# Shaping a nanobody against a Bacillus cereus group protein

The target is the group-specific protein from the Bacillus cereus group.

Target sequence: MNSFKVFIALKDGKYLEVEENMIKLNREQYFSCLSNSLITESFINVGHLFICVDEIQSIQVFSTGGTVENDNL

Starting nanobody, numbered sequentially like the target: QVKLQQSGGGLVQPGGSLRLSCAASESISGIYIMGWYRQAPGNQRELVATIIITGVINYADSVKGRFTISRDNAKNTVYLQMNNLEPGDTAVYYCNLAVYRGLRPVQDYWGQGTQVTVSS

The two are predicted to dock like this:
Amino acid sequence: MNSFKVFIALKDGKYLEVEENMIKLNREQYFSCLSNSLITESFINVGHLFICVDEIQSIQVFSTGGTVENDNL
Amino acid sequence: QVKLQQSGGGLVQPGGSLRLSCAASESISGIYIMGWYRQAPGNQRELVATIIITGVINYADSVKGRFTISRDNAKNTVYLQMNNLEPGDTAVYYCNLAVYRGLRPVQDYWGQGTQVTVSS
């Protein structure tokens, strides 16, 4: 099982940070699913968030033990 | 609703080869991952190899270079070619299919399991 930190920049200038836990996918597989979802879906679930794809400007994914903290500093 | 039919497996000498196959009973819409897990007596079930529908593969370190996973999209089937088998590869091998909605596994199907025994 793997964990990731996911950072989402929204088109309105907000920045979200969410943790994904207990993921069977490795980072590359997770990113492949994410990339496909951004093309095929109107909304995506990331951690506890449900986000409209049209609101997303960029997404970054880091493995557990990355240098970035949760978004609610 | 989705059934996974496993075939292959058996008894082989060290250094030998086996090929496992796993066929899904129907086509899966959306993103899904198929692959193989194994469980030896007294151990937890562990990942062996998985392939996502987009083609990205994940191998356990212990099988890299010896095992090859492949997919036949037309038959909804994945194959595991196991070469240079070692006694430590002895386990029950389970096929798994996980259907994803976005980034969440929403359905999780398991095959019946097949014994692989590597013994001289």

All structures and binding outcomes here are computational predictions, and none has been measured.

## The binder's CDR loops

The T50D/I57W variant, modelled with the target, seems a weaker binder than its parent, the starting nanobody. The substitutions put a negative charge and a large ring into CDR2. Neither nanobody settles into a reliable position on the target, so contacts cannot explain the difference.

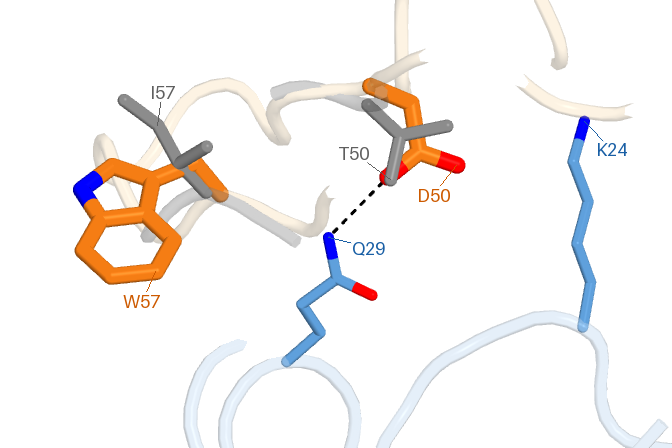
T50D/I57W near target K24 and Q29, with old side chains in gray, new ones in orange and target residues in blue. The close-ups each come from a single predicted structure, whose polar contacts are dashed; the text counts only contacts that most of the models share.

I52Y/Y100R on the target: a predicted impairment. CDR2 gains an aromatic ring while CDR3 trades one for a positive charge. The binding mode is still unresolved, and the starting nanobody remains the parent.

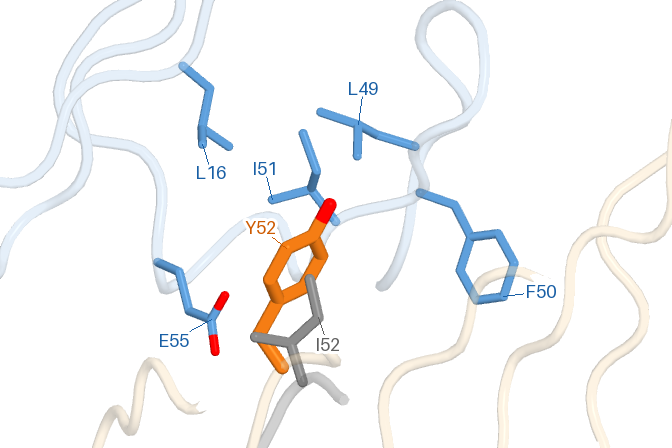
I52Y with target L16, L49, F50, I51 and E55, the parent laid onto the new pose.

With I52W alone, the complex is predicted to be looser than the parent's. Tryptophan offers more hydrophobic surface than isoleucine, but the extra bulk yields no convincing placement, and it is dropped.

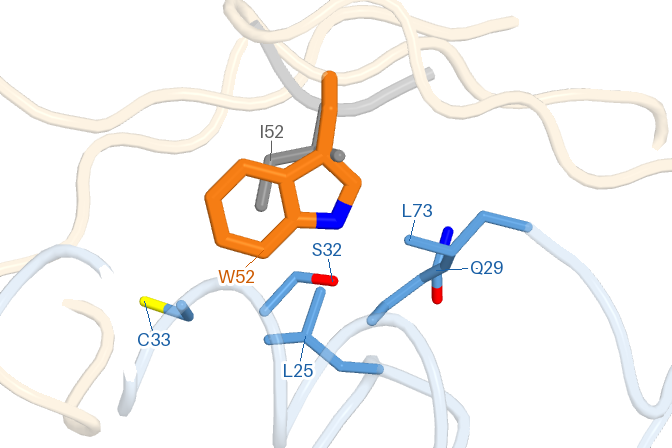
I52W with target L25, Q29, S32, C33 and L73.

The I31M/G102N variant, modelled in complex, appears to be a much stronger binder and becomes the parent. A well-defined interface emerges. In CDR1, M31 rests against the target's helical residues C33 and N36, while N102 in CDR3 grazes target E41, F43 and N45. Flexible methionine may mould itself to the helix, and replacing glycine may steady CDR3, but the two substitutions share the credit.

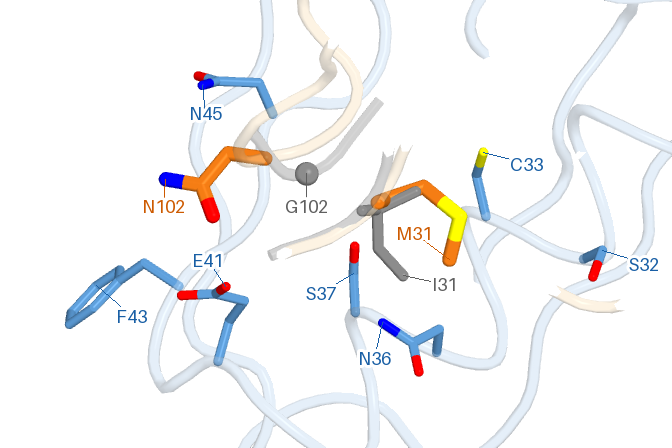
I31M/G102N with target S32, C33, N36, S37, E41, F43 and N45.

## CDR3 between helix and strands

L103K/R104Y on the target: a large predicted impairment. In the parent, L103 nestles against target Y30, C33 and L34, and R104 forms a salt bridge with target E20 while lying against N45. The variant has no dependable pose. It puts a charge at a mostly hydrophobic patch and removes one opposite an acid, and either could be costly.

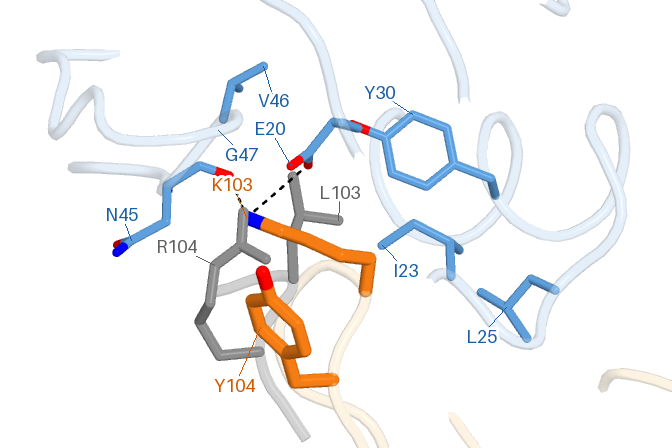
L103K/R104Y with target E20, I23, L25, Y30, N45, V46 and G47.

The complex bearing N58F/L103N is predicted to be about as tight as the parent's. N103 keeps contact with target Y30 and L34 and adds hydrogen bonds to Y30, S37 and the backbone of L34 and N45, so this site can take a small, neutral polar residue. In CDR2, F58 gives up the asparagine's hydrogen bond to target N26. Binder N96, A98 and D108 also lose their hold on target K24. Gains and losses may cancel, and the parent stays.

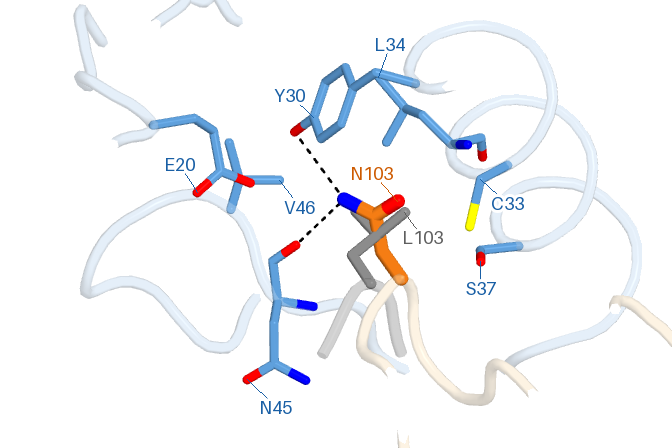
L103N with target E20, Y30, C33, L34, S37, N45 and V46.

Modelled with the target, the N102A/R104E variant looks like a far weaker binder. A102 only brushes target N45, and E104 finds no lasting partner. Reversing the charge removes the salt bridge and would be expected to repel target E20, although the shorter side chain at 102 may also contribute.

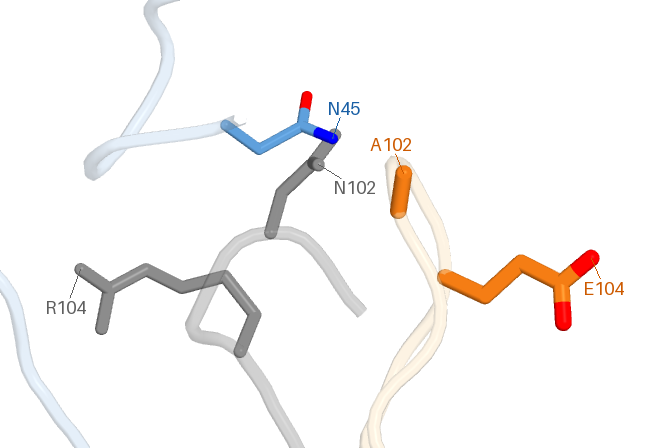
N102A/R104E with target N45, the parent laid onto the new pose.

## CDR1 and CDR3 around the target helix

M31L/N102G on the target: a steep predicted decline. L31 keeps target C33 but loses N36, and G102 makes only glancing contact with target C33 and S37. Binder N96 and A98 let go of target K24, and R104 leaves target N45. Branched leucine may fit less well than methionine, or glycine may loosen the loop; this design cannot separate the two.

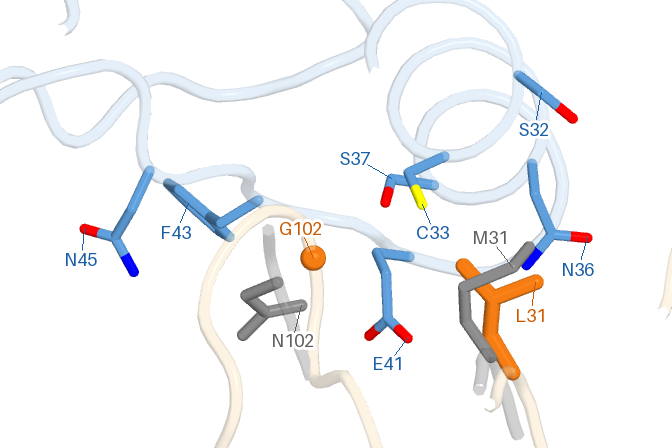
M31L/N102G with target S32, C33, N36, S37, E41, F43 and N45.

With I33L, the complex is predicted to be tighter than the parent's, and the substitution is carried forward. Binder I33 only skims target K24, L25 and Q29, whereas L33 sits firmly against K24 and L25. The framework joins in: binder Y37 meets target K24 and L73, and binder R45 also reaches L73, though A98 loses K24. Leucine is the same size as isoleucine but branches farther from the backbone, so the gain probably comes from shape.

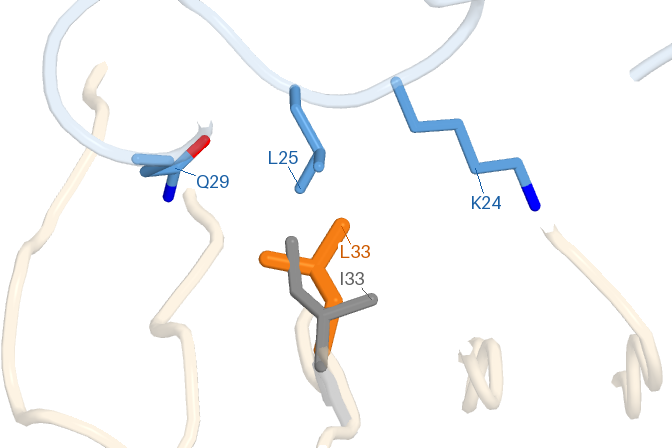
I33L with target K24, L25 and Q29.

The Y100R/R104N variant is, as modelled, a much weaker binder. The parent's Y100 covers target L25, and its R104 pairs with target E20 and hydrogen-bonds to the backbone of G47. Arginine is a poor partner for leucine, and asparagine cannot make a salt bridge, either of which might explain why no reliable pose remains.

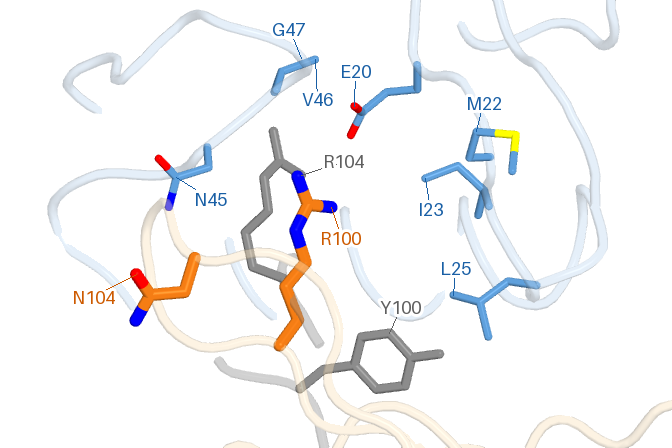
Y100R/R104N with target E20, M22, I23, L25, N45, V46 and G47.

L33F/N102M on the target: a predicted wash, so the parent stays. F33 holds target L25 but not K24, and the framework loses target L73. Meanwhile M102 lies against target F43 and F50, and its backbone hydrogen-bonds to E41 and N45. Position 102 can evidently use hydrophobic contact too, which may offset the losses.

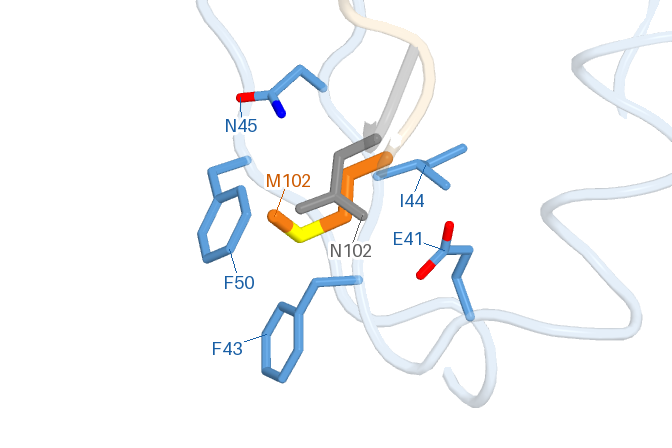
N102M with target E41, F43, I44, N45 and F50.

The complex bearing L33G/Y100V is predicted to be far looser than the parent's. Binder L33 and Y100 both press on target L25, and L33 also meets K24. Shrinking both probably strips away much of that hydrophobic cover, and the nanobody no longer docks convincingly.

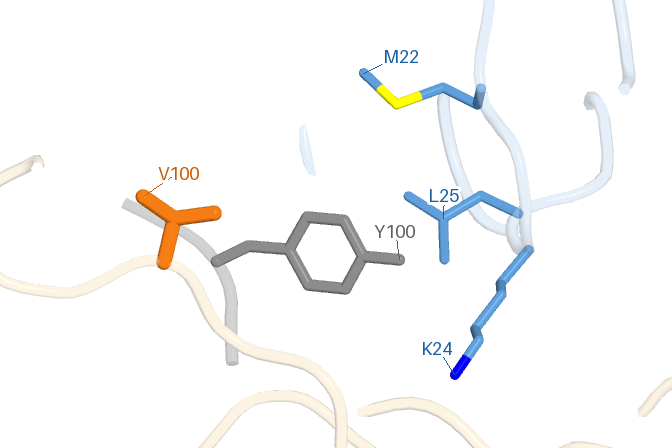
Y100V with target M22, K24 and L25, the variant laid onto the parent's pose.

The L33F/L103F variant, modelled in complex, seems a far weaker binder, with no settled position. Rings replace the leucines that face target K24 and L25 and target Y30, C33 and L34. F33 is tolerated alongside M102, so suspicion falls on crowding at 103, where both leucine and asparagine fit. That substitution is not tested alone, however.

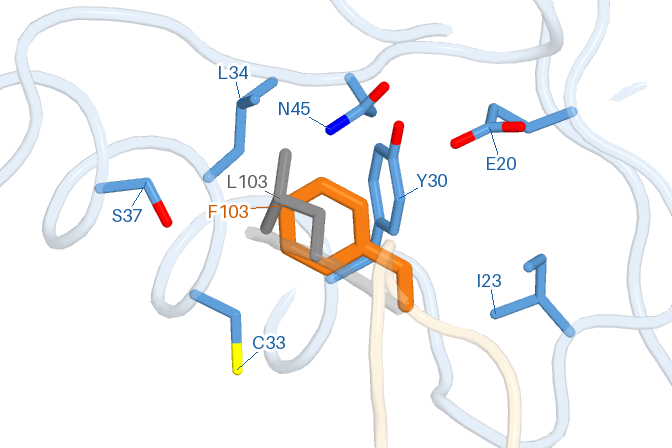
L103F with target E20, I23, Y30, C33, L34, S37 and N45.

L33E/N102G on the target: a severe predicted impairment. Glutamate might seem a good partner for target K24, but the parent's leucine makes a nonpolar contact there and also covers target L25. A charge may be unwelcome in that spot, and glycine removes the side chain at 102 as well. The resulting pose is too uncertain to apportion blame.

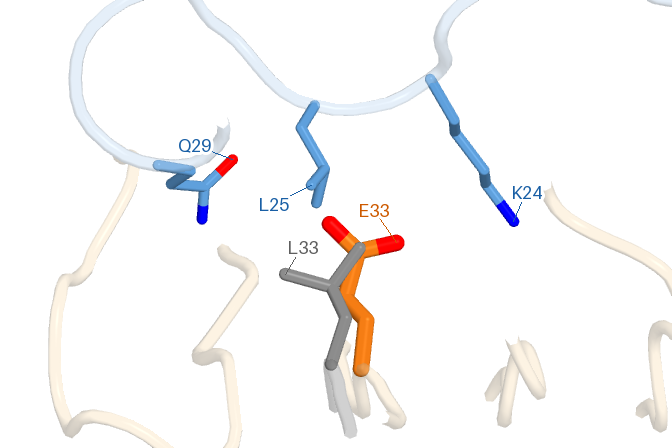
L33E with target K24, L25 and Q29.

## CDR2 and the neighbouring contacts

With V56F/Q107N, the complex is predicted to be tighter, and this design becomes the parent. Like valine, F56 lies against target E28 and hydrogen-bonds to Q29 through its backbone, though it no longer packs against Q29. Position 107 has no lasting target contact before or after.

The gains appear elsewhere: binder M31 reaches target S32, Y100 reaches C33, and N102 settles against E41. Binder I52 loses target C33, and N58 loses its hydrogen bond to N26. The nanobody may be seated a little differently, but the local contacts do not show which substitution is responsible.

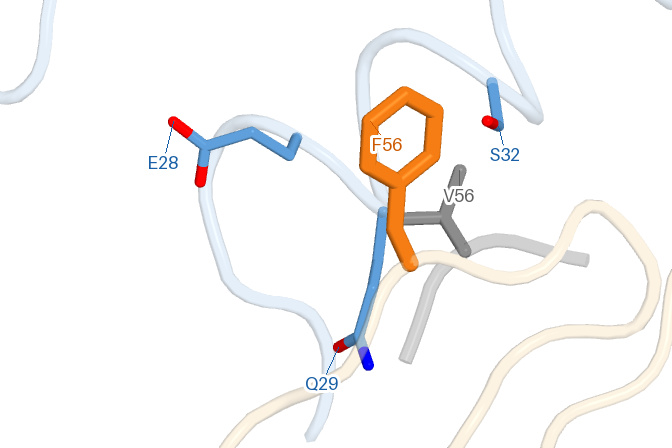
V56F with target E28, Q29 and S32.

The N102T/R104K variant, modelled with the target, appears to be a weaker binder. K104 keeps the salt bridge to target E20 but lacks arginine's hydrogen bond to the backbone of G47. T102 still hydrogen-bonds to target N45, but no longer to the backbone of F43. Binder M31, L33 and Y37 each shed a contact, although F56 gains some. Keeping charge and polarity is apparently not enough to preserve the fit.

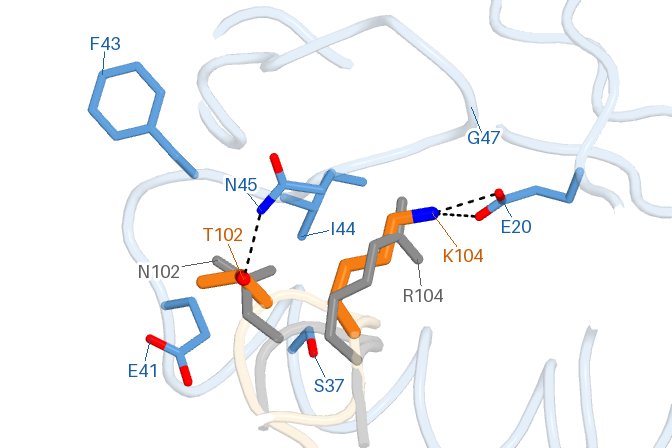
N102T/R104K with target E20, S37, E41, F43, I44, N45 and G47.

M31A/I52F on the target: a large predicted impairment. Alanine scarcely reaches target C33 and N36, where methionine lies across S32, C33 and N36. F52 spreads beyond isoleucine's contact with target Q29 to L25, S32 and C33, yet binder Y100 loses target C33 and N102 comes away from E41. The ring may be displacing useful neighbours, or it may simply fail to make up for the missing methionine.

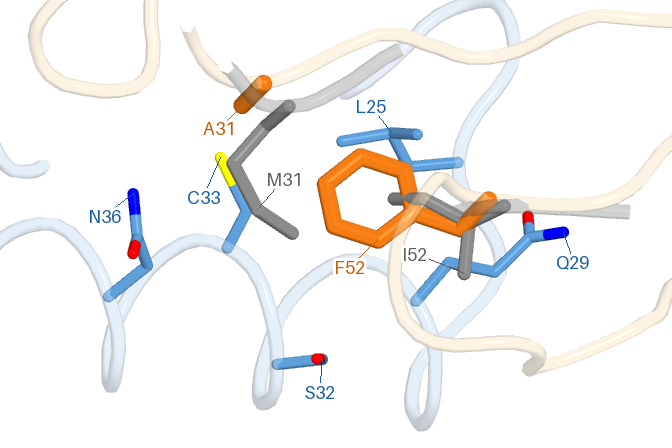
M31A/I52F with target L25, Q29, S32, C33 and N36.

## CDR3 beside target K24 and L25

With Y100T, the complex is predicted to be far looser than the parent's. The tyrosine spans target L25 and C33, and with threonine in its place no reliable pose survives. This single substitution shows that position 100 matters in its own right, probably because a broad ring covers surface that a short side chain cannot.

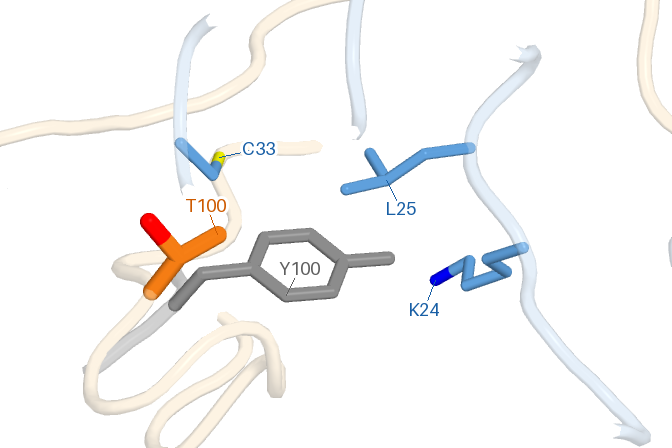
Y100T with target K24, L25 and C33.

The N96W/Y100L variant is, as modelled, a much weaker binder. L100 retains target C33 but loses L25. W96 leans on target K24 in place of asparagine's hydrogen bond, and binder L33 and Y37 both lose that lysine. The tryptophan may crowd them out, while leucine seems to replace only part of the tyrosine's contact.

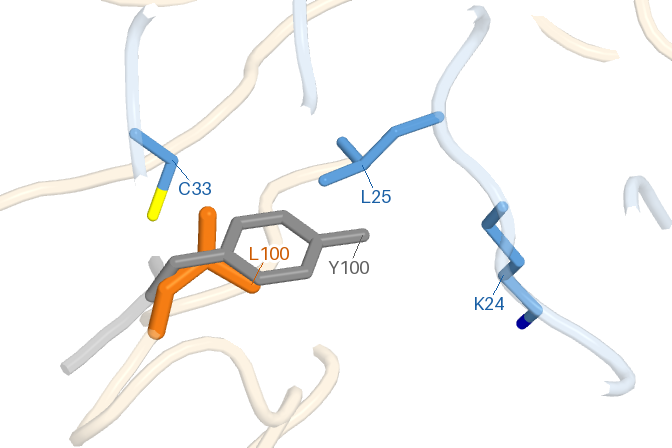
Y100L with target K24, L25 and C33.

## What this target wants from a binder

The best design carries I31M/I33L/V56F/G102N/Q107N. It has a confidently modelled interface and is predicted to bind far more strongly than the starting nanobody.

Its sequence: QVKLQQSGGGLVQPGGSLRLSCAASESISGMYLMGWYRQAPGNQRELVATIIITGFINYADSVKGRFTISRDNAKNTVYLQMNNLEPGDTAVYYCNLAVYRNLRPVNDYWGQGTQVTVSS

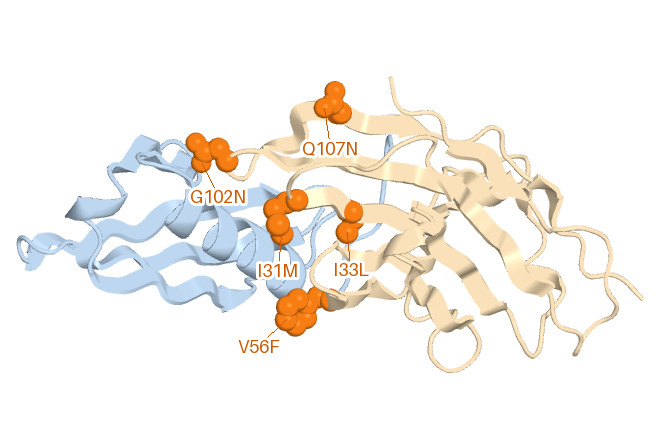
The whole complex, with the target in pale blue, the binder in pale orange and side chains that differ from the start as orange spheres.

The predictions favor well-fitted hydrophobic contact around target L25 and C33. Leucine at binder position 33 and tyrosine at 100 have the clearest support, each from a single substitution. Methionine at 31 lies along the helix, and a medium-sized, uncharged residue at 103 suits target Y30 and L34.

Around that core, they favor arginine at 104, which engages both target E20 and the backbone of G47. Position 102 works with asparagine, bonding to the backbone of target F43 and N45, and can also take methionine. Binder N96 and D108 give target K24 a hydrogen bond and a salt bridge. In CDR2, T50 and T54 hydrogen-bond to target Q29 and S32, with I52 and F56 alongside, while framework Y37, R45 and W110 gather around target L73.

The predictions argue against shrinking position 100 or giving up the arginine at 104. They also discourage charges at 33, 100 or 103, glycine or alanine at 31, 33 or 102 where tried, and rings at 52, 96 or 103. Most of these warnings come from paired substitutions, so they are less certain for any one position.